Fitting a helical minibinder to nucleoid-associated protein COX48_04675

The bacterial nucleoid-associated protein COX48_04675 poses a problem of mixed chemistry. Its binding site intersperses oily leucine, isoleucine and methionine side chains with charged lysine, aspartate and glutamate, spread over helices, strands and loops. A binder has to cover this surface while accommodating both kinds of neighbor.

The target sequence, which may be one domain of the protein: MKQAQEMQKKMEETQEKLKDIIVDASTGGGMVTVKMNCKMDVIDIDIKEEVIKAEDKEILKDLLISAFNEAKRKAESVAQENIGKITGGMNLPGL

The starting binder, 91 residues in three helices: SDEVLEELEEAVGEYFSGFLEAQRAADKAFRRLMELVLEAVDDGDLEALKEVVEHAEEIFEEADEIHEVLNEKMKRVVEAWEEYEEAEEND

All structures and binding changes here come from a computer model judging predicted interfaces, and none is measured. Each variant is built on, and compared with, the parent sequence, meaning the best design so far. Substitutions are always in the binder.

What does Y15V+D42Y do to binding?

Prediction: It weakens binding sharply, and the parent stays. In the binder's first helix, Y15 only grazes target M11 and Q15, while D42 forms a salt bridge with target K61 and a backbone hydrogen bond to K57, though it lies near the like-charged E58. Tyrosine cannot keep that salt bridge, which may matter, but the variant has no reliable placement from which to judge.

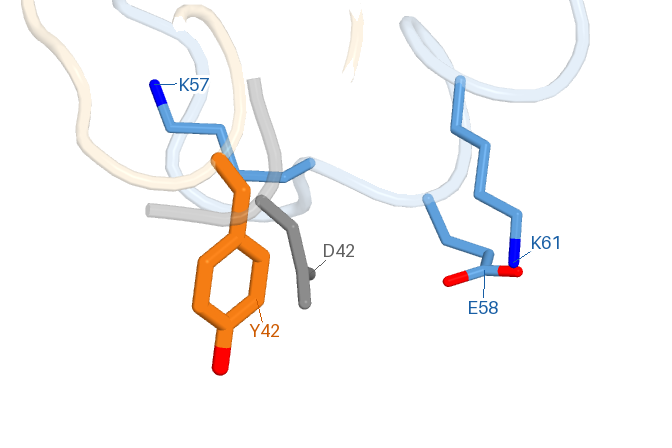
D42Y beside target K57, E58 and K61, with the old side chain gray, the new one orange and target residues blue. Here and below, any dashes link polar atoms that lie close in one sampled model; the discussion ignores those that don't recur across predictions.

Is L8E+L38Q+Y84H worth making?

Prediction: Probably not; binding is expected to fall steeply. Binder L8 and Y84 rest against target P93, and binder L38 lies against target K61, L64 and I65. All three replacements are more polar and plausibly suit these greasy contacts poorly. The model cannot settle on a bound arrangement, so no single culprit emerges.

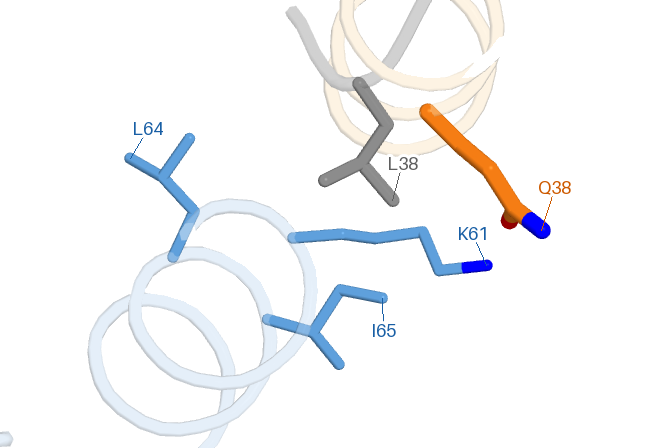
L38Q with target K61, L64 and I65.

Suppose someone swaps in F19Y+F60M+E85A. Is that an upgrade?

Prediction: No, more of a wash, so the parent is kept. Binder position 19 loosens against target I83, position 60 trades target M40 for V42, and position 85 gives up its hydrogen bond to the target M1 backbone. Binder L49 gains contact with target I47. The changes may be minor, or they may cancel.

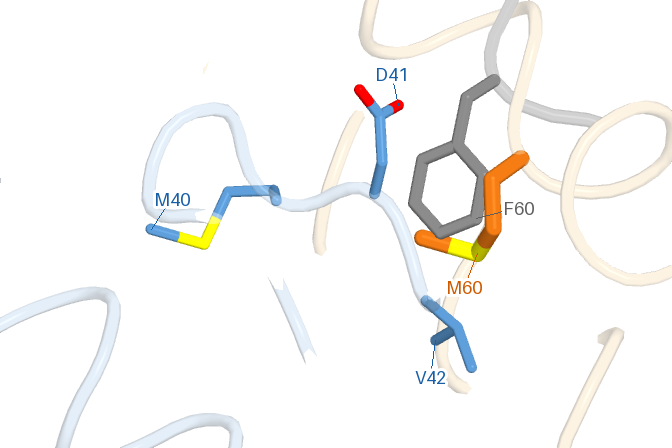
F60M among target M40, D41 and V42.

Does the L38E+N71D+V78A variant retain less affinity than its parent?

Prediction: Yes, far less, and no convincing complex forms in the model. Binder L38 again turns polar beside target L64 and I65. On the third helix, V78 shrinks where it meets target A4 and Q8, and N71 takes on a charge near target Q15. The shared position hints that 38 needs a hydrophobic side chain, although neither variant isolates it.

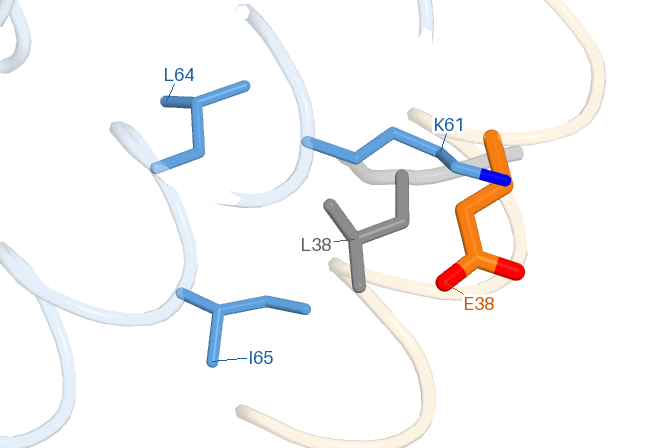
L38E with target K61, L64 and I65.

How does V41Q+L49R+N71V affect binding?

Prediction: It weakens binding greatly. In the parent, binder V41 sits against target L60 and K61, while binder L49 and N71 only brush target I47 and Q15, respectively. Placing glutamine and arginine beside hydrophobic residues could be costly, but the variant's position on the target is too uncertain to confirm this.

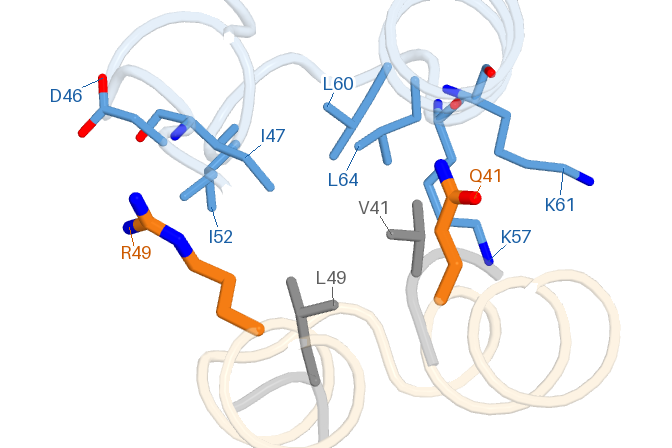
V41Q+L49R laid onto the earlier design's pose, near target I47, I52, K57, L60 and K61.

Would F30A+E62D+W81L be worth a try?

Prediction: Probably not; binding is expected to fall. Binder F30 nestles among target M36, V42, F68 and K72, and binder W81 covers target A4, M7, N91 and L92. Binder E62 has no lasting partner. Removing both aromatic rings at once may cost too much packing in this parent, but without a dependable pose, that says little about either alone.

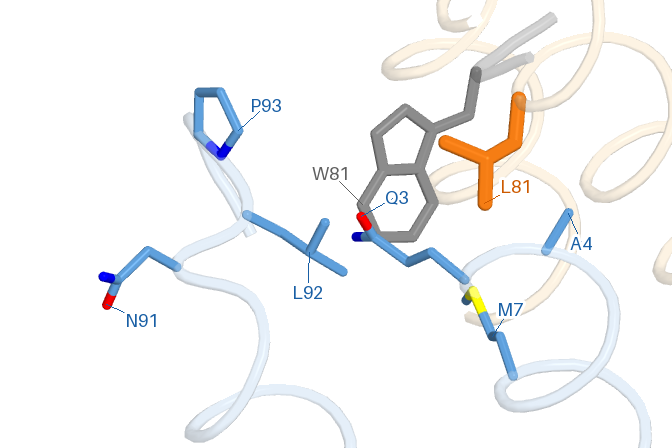
W81L near target A4, M7, N91 and L92.

Say R31D+H67R goes in. Is that an upgrade for binding?

Prediction: Yes, an upgrade, and it becomes the parent sequence. Binder R31 sits near the similarly positive target K72; aspartate removes that repulsion without yet making a steady contact. Binder H67 simply rests on target K39, whereas arginine also hydrogen-bonds to its backbone and forms a salt bridge with target D41. Better charge matching probably outweighs the arginine's closeness to the K39 charge, though the credit cannot be divided.

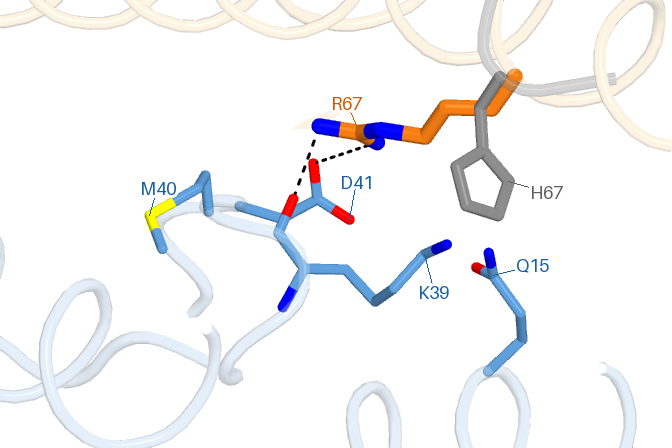
H67R beside target K39, M40 and D41.

Does L33F+W81Q+E82T leave the binder with less affinity?

Prediction: Yes, it retains less and is set aside. Binder F33 touches target V42 and F68 just as leucine does, but nearby binder V37 and L38 lose target L64, perhaps because the ring is bulkier. Of the tryptophan's partners, target Q3, A4, M7 and L92, binder Q81 keeps only A4. Binder T82 loses a hydrogen bond to target Q5 and most of its contact with M1.

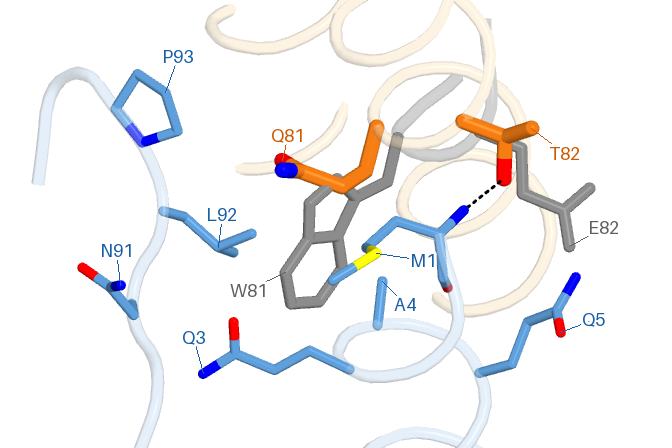
W81Q+E82T near target M1, Q3, A4, Q5 and L92.

What does F16D+D27H+D43P do to binding?

Prediction: It weakens binding, so the parent stands. Binder position 27 exchanges its salt bridge with target K72 for packing on M40, K72 and E76 and a hydrogen bond to E76. Binder position 16 has no steady contact before or after. Proline at 43 may distort the end of the first helix, since neighboring binder D42 loses its backbone hydrogen bond to target K57.

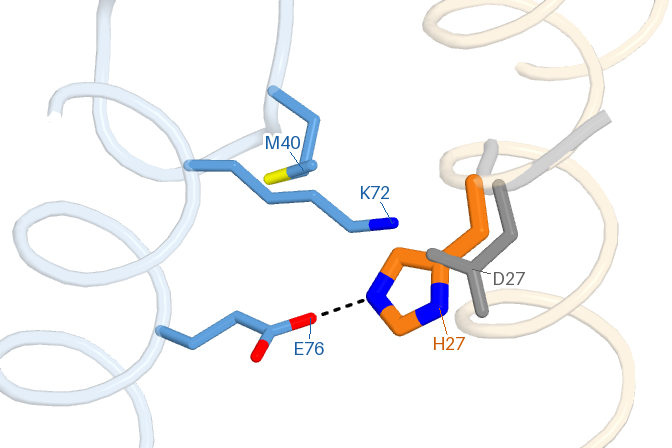
D27H with target M40, K72 and E76.

Is there anything to gain from E9Q+D27E+W81L?

Prediction: Probably, yes. A gain in binding is computed, and all three are carried forward. Binder position 9 goes from grazing target G94 to hydrogen-bonding with the P93 backbone. The longer E27 lies against target M40, K72 and E76, though the salt bridge is absent. Binder L81 keeps target Q3, A4 and M7 but releases L92, and binder Y15 gains a hydrogen bond to target Q15. W81L also appears in an earlier losing variant, so its accompanying residues seem to matter.

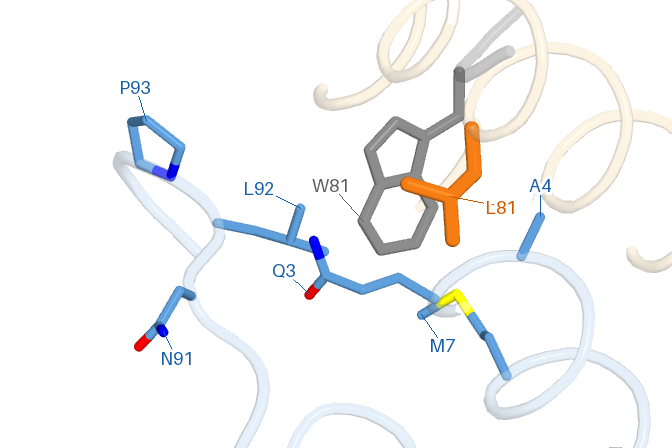
W81L near target Q3, A4, M7 and L92.

Suppose the binder takes on M34E+K73Y+E82A. Is that a step up?

Prediction: No, a major downgrade. Binder M34 lies against target I65 and F68, and glutamate keeps only F68. Binder position 82 loses target A4, while position 73 stays out of steady contact. The contact changes are modest for so large a drop; the cost of putting a charge against a hydrophobic patch is a plausible explanation.

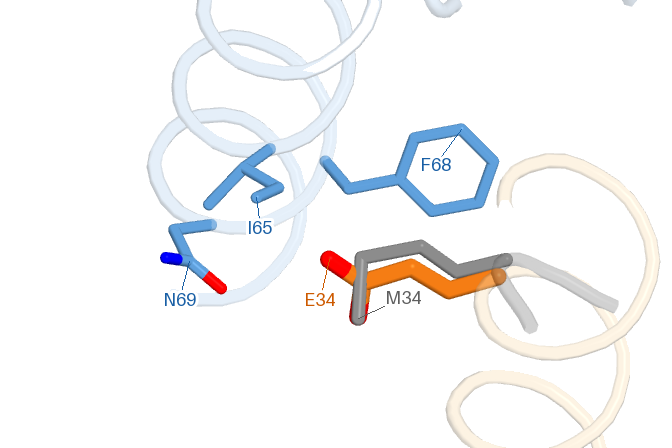
M34E beside target I65, F68 and N69.

Does the L33V+F60A+L81P variant hold less affinity than the parent?

Prediction: Yes, it holds less. Binder V33 keeps target V42 and F68 but no longer reaches I45. Binder position 60 largely withdraws from target D41 and V42, and proline at 81 loses target Q3, A4 and M7. The whole binder shifts, as might follow from smaller side chains and a proline inside the third helix.

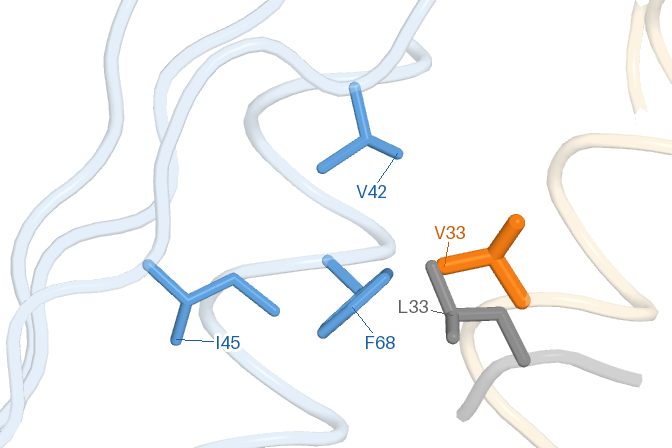
L33V with target V42, I45 and F68.

What happens to binding with F19Y+R67I+L81A?

Prediction: It weakens severely. Binder I67 touches target K39 but can make neither the arginine's hydrogen bond nor its salt bridge to target D41. Binder A81 scarcely reaches target A4 and M7. Binder Y19 keeps target I83 while losing L18. Since F19Y also occurs in a neutral variant, suspicion falls more on the other two substitutions.

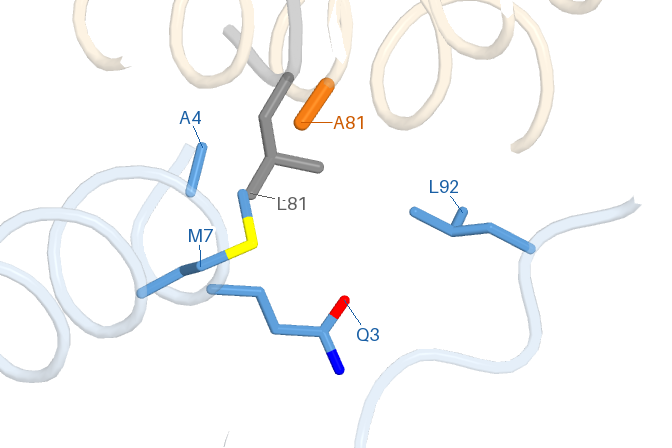
L81A near target Q3, A4, M7 and L92.

Is L33A+M74R+V78W worth putting in?

Prediction: Probably not; modelled binding falls. Alanine at binder position 33 loses target I45 and only skims V42 and F68. Binder position 74 leaves target M11 for a salt bridge with E12, and W78, despite its size, has less contact with target Q8 than valine does. The new charge pair apparently fails to repay the lost packing.

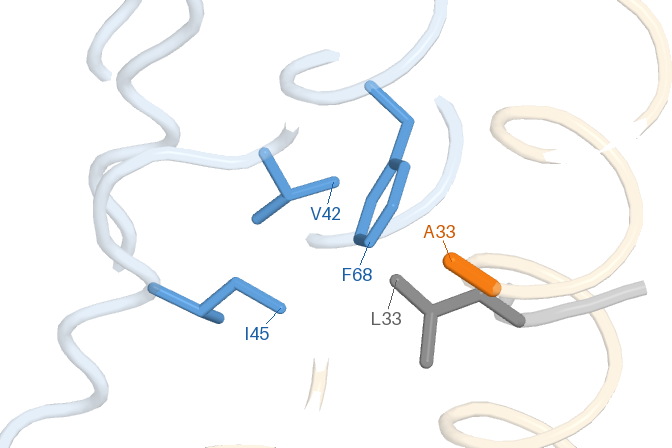
L33A with target V42, I45 and F68.

Would swapping in E6R+V53L be an upgrade?

Prediction: No, binding is about level, and the parent remains. Binder position 6 makes no lasting target contact with either charge. On the second helix, leucine at 53 rests on target I45 just as valine does, so this spot seems to accept either hydrophobic side chain.

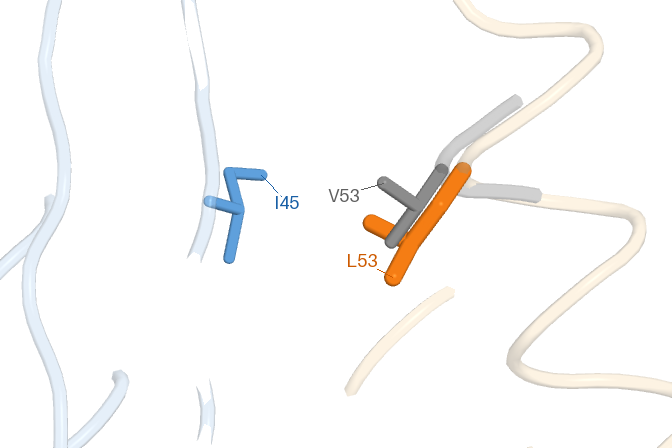
V53L against target I45.

Does V12Y+D91S retain less affinity than the parent sequence?

Prediction: Yes, it retains less. Binder V12 touches target L95, and tyrosine adds L92. Farther along the helix, however, binder Y15 loses its hydrogen bond to target Q15, and binder F16 loses target I83 and I86. Binder position 91 has no steady partner either way. In this parent, the new ring may be accommodated at its neighbors' expense.

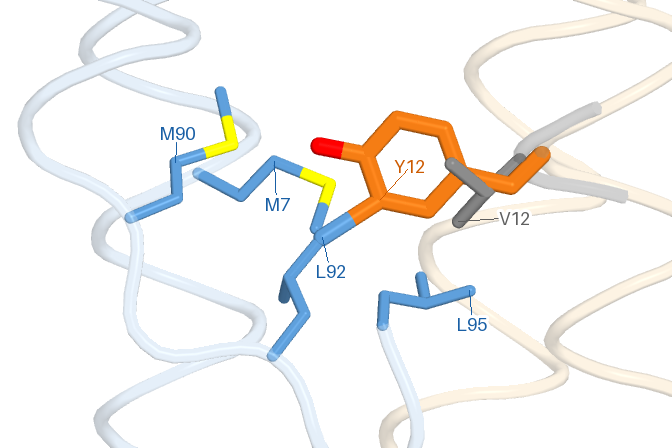
V12Y near target M7, M90, L92 and L95, with the old binder laid onto the new pose.

What does Y15M+F30A+L46M do to binding?

Prediction: It strengthens binding, giving a new parent. Binder M15 keeps target M11 and I86 without the hydrogen bond to Q15, and position 46 stays on target I52. Binder A30 retains target F68 but gives up V34, M36, V42 and K72. Elsewhere, binder F19 gains target Q15 and I86, and binder Q23 hydrogen-bonds to the target C38 backbone. Smaller side chains may let the first helix settle differently. F30A belongs to an earlier losing variant too, so it is no general recipe.

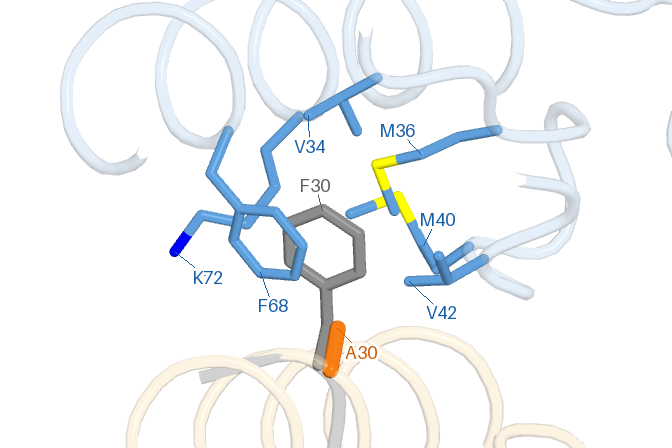
F30A among target V34, M36, V42, F68 and K72.

Is V12Y+L20N+L49I worth making?

Prediction: Probably, yes. Binding is expected to improve, and the variant is adopted. Where valine touches just target L95, binder Y12 now also meets M7, L92 and G94 and hydrogen-bonds to the P93 backbone. Binder Q9 gains a hydrogen bond to the target G94 backbone. Binder N20 comes lightly against target Q80, and position 49 still only grazes target I47. Tyrosine may fare better this time because positions 15 and 30 have changed, though the accompanying substitutions also differ.

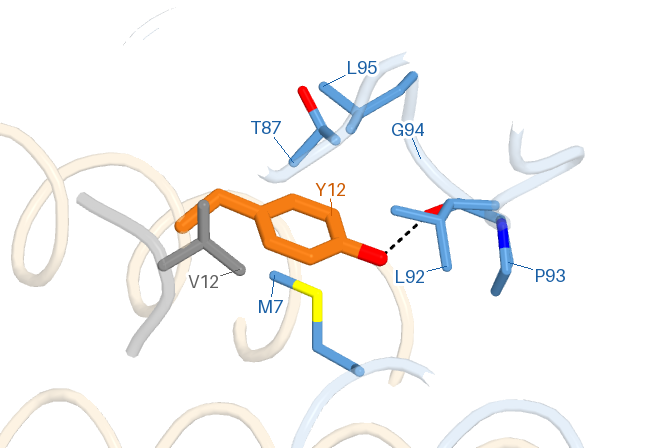
V12Y with target M7, L92, P93, G94 and L95.

That variant is the best design overall, with a confidently modelled interface and predicted binding far better than the start. It carries E9Q+V12Y+Y15M+L20N+D27E+F30A+R31D+L46M+L49I+H67R+W81L.

The final sequence: SDEVLEELQEAYGEMFSGFNEAQRAAEKAADRLMELVLEAVDDGDMEAIKEVVEHAEEIFEEADEIREVLNEKMKRVVEALEEYEEAEEND

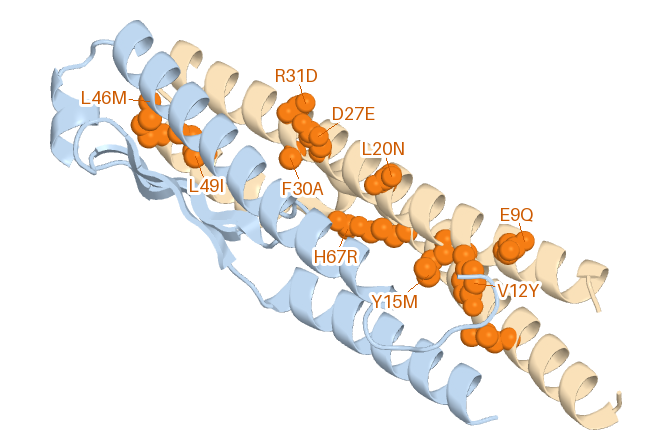
The whole final complex, with the target pale blue, the binder pale orange and side chains that differ from the start as orange spheres.

What does this target want from a binder? Because substitutions come in groups, the lessons are inferences. The predictions favor a hydrophobic stripe along the first helix, with binder L33, M34, V37, L38 and V41 covering target V42, I45, L60, L64, I65 and F68. Variants with polar residues at 34, 38 or 41 fare very poorly, and those with larger or smaller residues at 33 also lose ground. Binder M15, F16 and F19 cover target M11, I83 and I86. Near the target's chain ends, the favored design pairs Q9 and Y12 with the tail backbone, and sets binder M74, V78 and L81 against target M11, Q8 and M7.

Around this packing, the predictions favor matched charges: binder R67 with target D41, binder D42 with target K61, and binder E27 and D31 with target K72, all salt bridges in the final model. They disfavor prolines within helices, stripping out the arginine at 67, and glutamine or alanine at 81. Tyrosine at 12, alanine at 30 and leucine at 81 are favored only in some combinations, so each needs judging alongside the rest of the sequence.